Interviewer: Which surface does this minibinder cover on its target, a cytoplasmic protein from Stappiaceae?

The target sequence is MNPDAVVAAHKLSTRQRQRYQNDTQVGCFYCEAVFLAKEIEEWCNEIGEREVTAMCPRCGIDSVISIQEVAELGVSGEEFPKLLKAMSRRWFRQ

The starting binder is QNLNFEKFGVKEILEKFSPEDAIFILMRPAIVAAEEDGDYEDLESRVKHRLKRVSKMPDKEKAELIKMALKTLAEKEKAQN

Designer: Mostly loops, mixing charged and hydrophobic side chains, beside an aromatic patch formed by the target's Trp91 and Phe92. The binder's second, third and fourth helices lie against it. Every structure and outcome here is computed, and nothing is measured.

Interviewer: What does R50L do?

Designer: The modelled interaction gets weaker. On the binder's third helix, Arg50 hydrogen-bonds to the target's Gly60 backbone and forms a salt bridge with its Asp62. Leucine can do neither, which may explain why this mutant has no reliable placement.

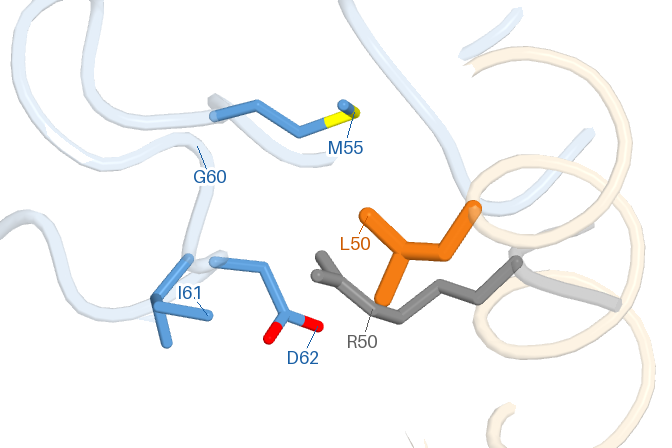
R50L, with the old side chain gray, the new one orange, and target Met55, Gly60, Ile61 and Asp62 blue. These views use one predicted model apiece and draw its polar contacts as dashes; some don't hold up in repeat predictions, and the text doesn't count them.

Interviewer: And D37A, on the second helix?

Designer: Weaker too in the model, so the starting design stays. The binder's Asp37 only grazes target Lys11, yet the mutant's pose is uncertain. Losing a negative charge near lysine may matter.

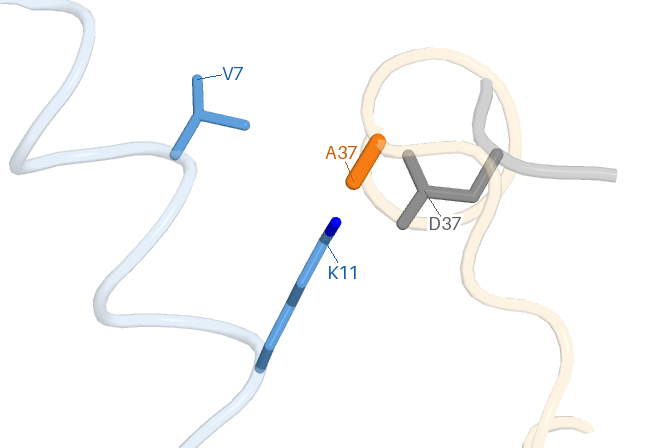
D37A beside target Val7 and Lys11.

Interviewer: What about A33K, on that same helix?

Designer: This swap strengthens the modelled interaction and is kept. Alanine touches only target Trp91, while lysine also reaches Val7 and His10, so its length probably helps. Elsewhere, binder Ser45 loses a hydrogen bond to the target's Glu46 backbone.

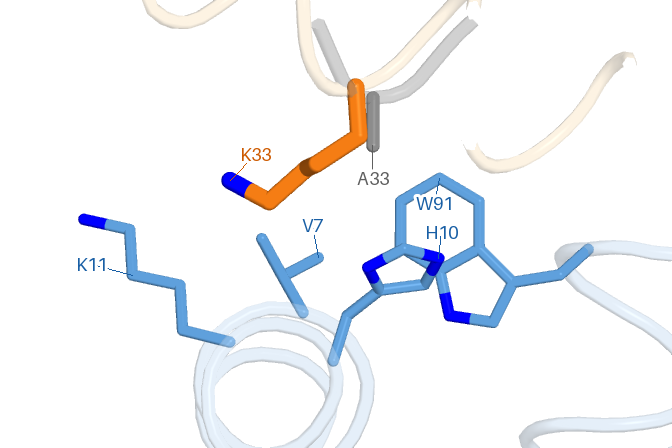
A33K with target Val7, His10, Lys11 and Trp91.

Interviewer: How does R50N fare?

Designer: The modelled interaction gets stronger, making this the best design so far. Asparagine only brushes the target, and binder Arg53 takes over the bond to the target's Gly60 backbone, giving up its salt bridge with target Glu42. Since leucine fared worse, albeit before A33K, a small polar residue may suit this spot.

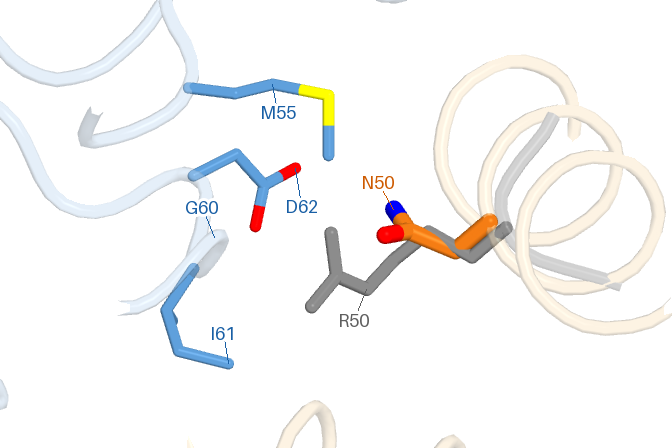
R50N near target Met55, Gly60, Ile61 and Asp62.

Interviewer: And F24L with H49Y?

Designer: Stronger again in the prediction, and both carry forward. Binder position 24 makes no lasting target contact either way. On the third helix, Tyr49 keeps histidine's hydrogen bonds to target Glu42 and the Trp43 backbone, and its larger ring extends the packing from Cys44 and Met55 to Glu42, Trp43 and Glu51. That plausibly helps, but the swaps arrive together.

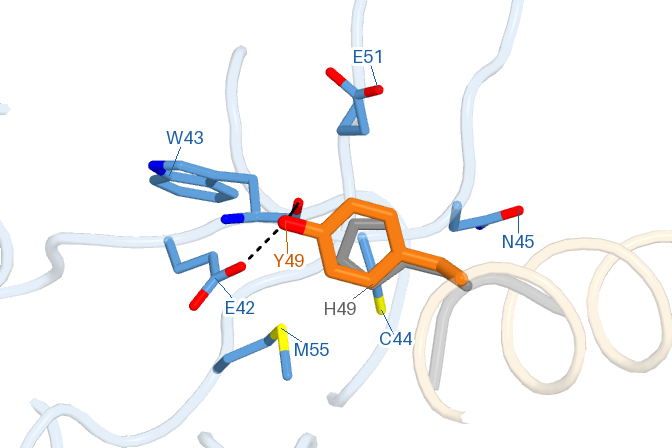
H49Y among target Glu42, Trp43, Cys44, Glu51 and Met55.

Interviewer: What happens with L26T and R53Q?

Designer: The modelled interaction becomes much weaker, with no dependable pose. Leu26, on the binder's second helix, rests against target Tyr30 and Ile61, while binder Arg53 lies on target Met55 and bonds to Gly60. Threonine offers less hydrophobic surface and glutamine less reach, so either could be responsible.

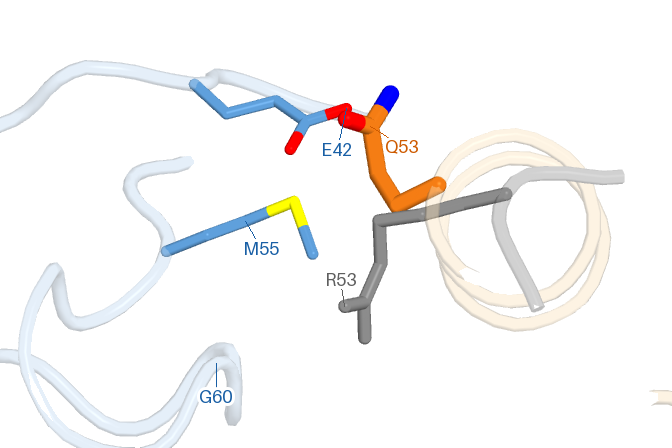
R53Q laid onto the earlier pose, with target Glu42, Met55 and Gly60.

Interviewer: And K33L?

Designer: It greatly weakens the modelled interaction. The binder's Lys33 packs against target His10 and Trp91 but sits near the like-charged Lys11. Leucine should remove that repulsion, yet the mutant cannot be placed reliably. The contacts don't explain this.

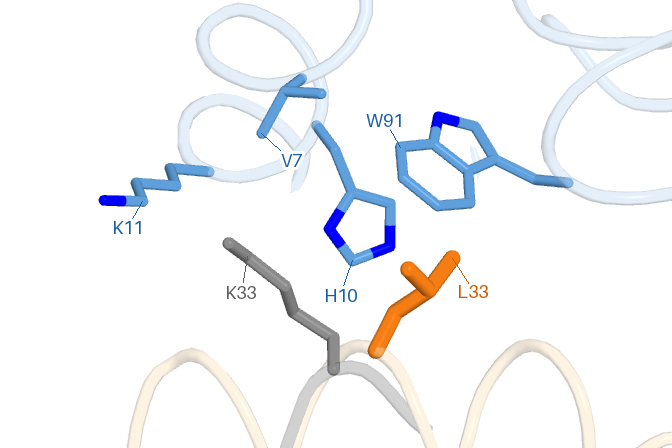
K33L beside target Val7, His10, Lys11 and Trp91.

Interviewer: What about K33Q with Y49V?

Designer: Far weaker, the model predicts, and the pose is unsettled. Glutamine shortens the side chain lying against target His10 and Trp91, and valine lacks tyrosine's broad ring and hydroxyl. Their effects can't be separated.

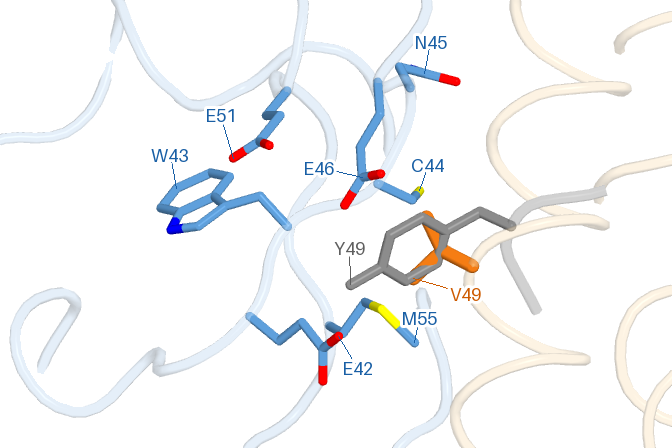
Y49V with target Glu42, Trp43, Cys44 and Met55.

Interviewer: How do P29I and K76Y do?

Designer: The modelled interaction weakens sharply. Pro29, on the binder's second helix, nestles against target Trp91 and Phe92, and Lys76, on its fourth, leans on target Arg93. The mutant shifts, neither new residue holds a contact, and binder Glu41 loses its salt bridge to target Arg15. Proline's compact ring may fit those aromatics especially well.

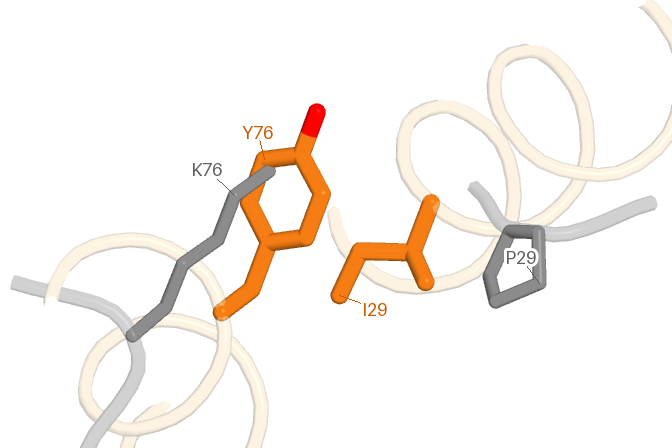
P29I and K76Y, with the old binder laid onto the new pose.

Interviewer: And Y49H with K76E?

Designer: This pair gives a much weaker modelled interaction and no trustworthy pose. Histidine presumably surrenders tyrosine's extra packing. Glutamate might be expected to attract target Arg93, which lysine touches, but no benefit shows in this combination.

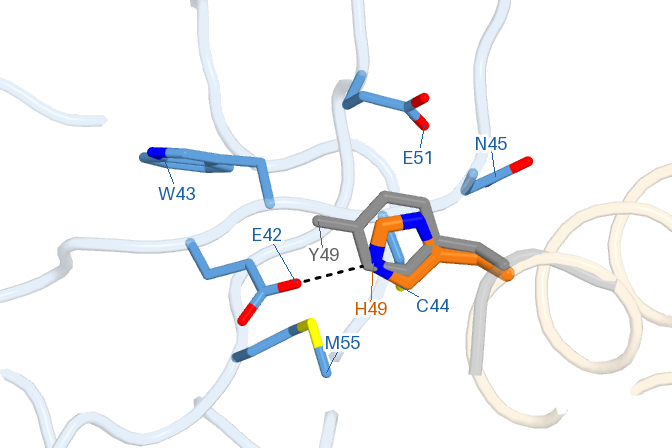
Y49H near target Glu42, Trp43, Cys44, Glu51 and Met55.

Interviewer: What about K33L with K76Q?

Designer: The modelled interaction gets stronger, and this becomes the best design so far. Binder Gln76 keeps the contact with target Arg93, adds packing against Phe92 and hydrogen-bonds to that residue's backbone. Binder Leu33 leaves target Trp91 and rests on His10 and Lys11. The binder's Asp37 and Asp39 gain salt bridges to target Lys11 and Arg15 respectively, though some contacts go, including binder Glu41's bridge. Because K33L alone fares badly, K76Q makes the difference here, but whether it helps without leucine is unknown.

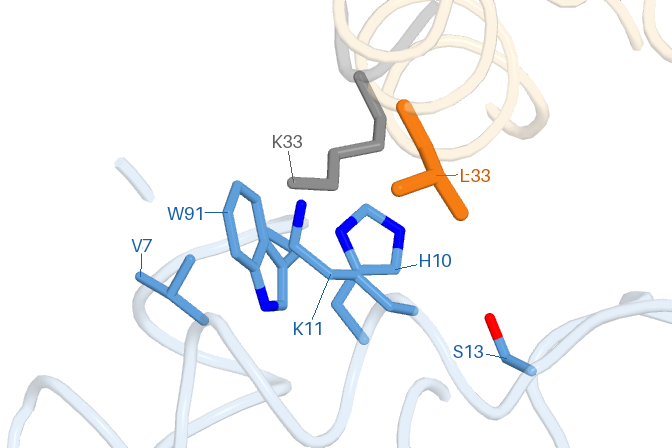
K33L with target Val7, His10, Lys11, Ser13 and Trp91.

Interviewer: What does D37Y do?

Designer: It leaves the modelled interaction far weaker, without a convincing pose. Tyrosine cannot replace the salt bridge to target Lys11. With both small alanine and bulky tyrosine losing out, the charge seems to be what counts.

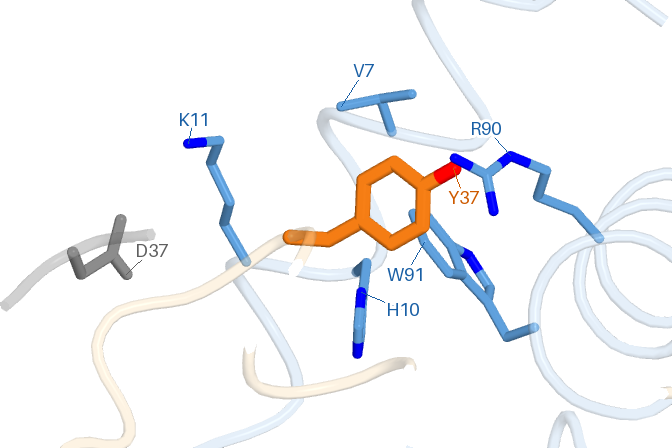
D37Y laid onto the earlier pose, near target His10, Lys11, Arg90 and Trp91.

Interviewer: And P29E with M68F?

Designer: Much weaker in the model, and the placement is uncertain. Binder Pro29 now bonds through its backbone to target His10, besides touching the aromatic patch, where glutamate's charge may be unwelcome. On the binder's fourth helix, flexible Met68 fits against target Tyr30 and Ile61, which a rigid ring might crowd.

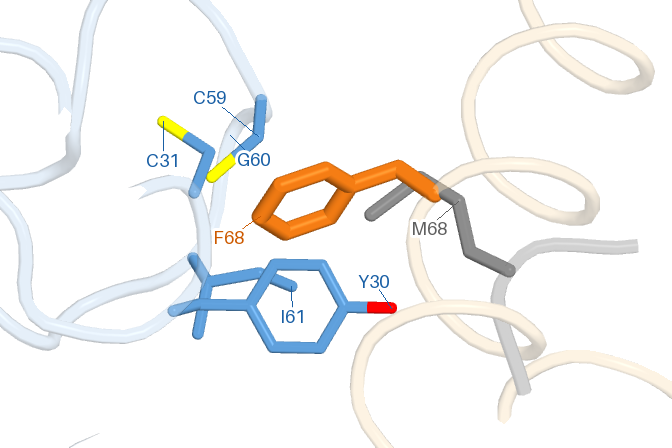
M68F laid onto the earlier pose, beside target Tyr30, Gly60 and Ile61.

Interviewer: How about R46Y with R53M?

Designer: The modelled interaction gets far weaker. Arg46, on the binder's third helix, forms a salt bridge with target Asp62 and hydrogen-bonds to its backbone and to Thr14. Binder Arg53 holds the target's Gly60 backbone. The mutant adopts a different pose where neither replacement keeps steady contact, suggesting that one or both arginines help position the helix.

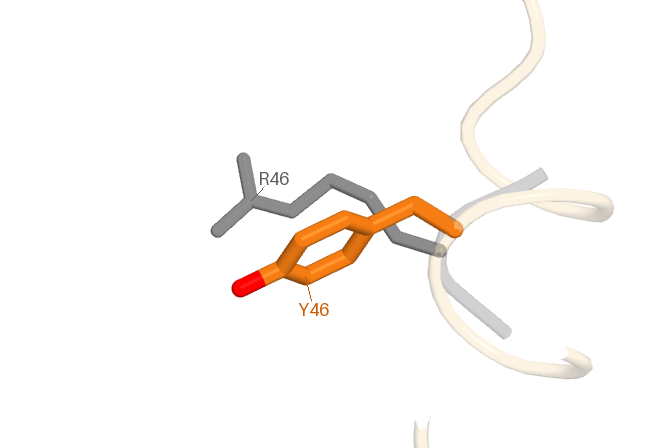
R46Y, with the old binder laid onto the new pose.

Interviewer: And D39Q with A79D?

Designer: A large weakening is predicted, with no clear pose. Glutamine removes the charge that pairs binder loop residue Asp39 with target Arg15. Ala79, on the binder's fourth helix, only skims target Arg93 and Gln94, but adding a charge there could also contribute.

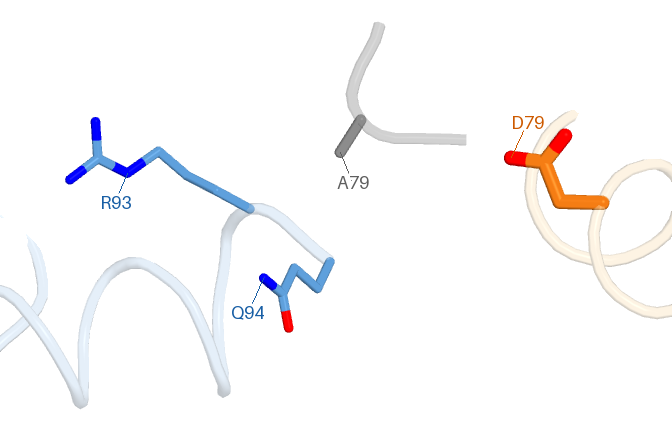
A79D laid onto the earlier pose, with target Arg93 and Gln94.

Interviewer: What about R46I with M68L?

Designer: The modelled interaction is much weaker. Isoleucine touches target Cys44 and Asn45 but loses arginine's bonds to Thr14 and Asp62. Leucine keeps methionine's contacts with target Tyr30 but misses Ile61. Binder Asp39 also loses its salt bridge, so several losses may add up.

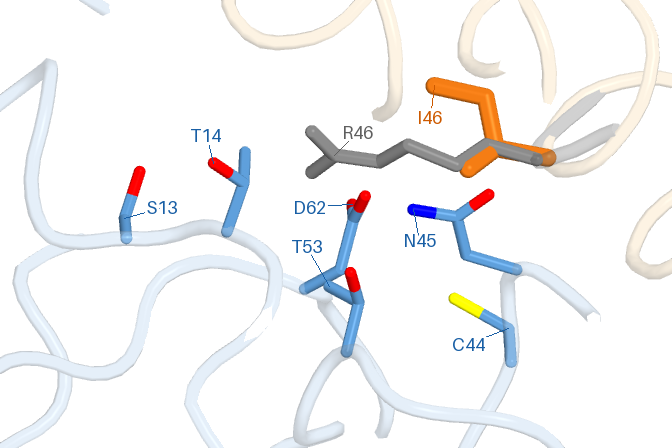
R46I among target Thr14, Cys44, Asn45, Thr53 and Asp62.

Interviewer: Which design is best overall?

Designer: The one carrying F24L, A33L, H49Y, R50N and K76Q. Its modelled interaction is far stronger than the starting design's, and its interface is predicted with confidence.

Its sequence is QNLNFEKFGVKEILEKFSPEDAILILMRPAIVLAEEDGDYEDLESRVKYNLKRVSKMPDKEKAELIKMALKTLAEQEKAQN

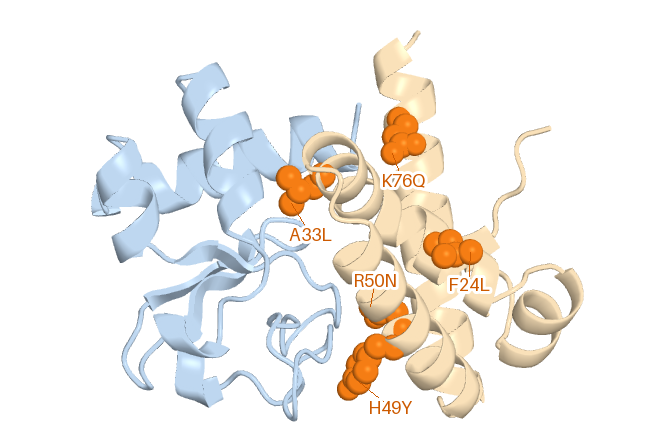
The final complex, with the target pale blue, the binder pale orange and side chains that differ from the start as orange spheres.

Interviewer: So what does this target want from a binder?

Designer: The predictions favor hydrophobic packing alongside well-placed polar groups. Binder Leu26 and Met68 cover target Tyr30 and Ile61, compact Pro29 meets the aromatic patch, and broad Tyr49 lies against target Cys44 and Met55 while bonding to Glu42. Acidic residues at binder positions 37, 39 and 42 face target Lys11 and Arg15, and arginines at 46 and 53 reach target Asp62 and Gly60. A small polar residue suits binder position 50, and leucine at 33 is favored when glutamine occupies 76.

The predictions argue against removing the binder's charge at 37 or putting leucine at 50. They also discourage replacing its Pro29, Met68, Arg46 or Arg53, or shrinking Tyr49, though that evidence comes from paired swaps.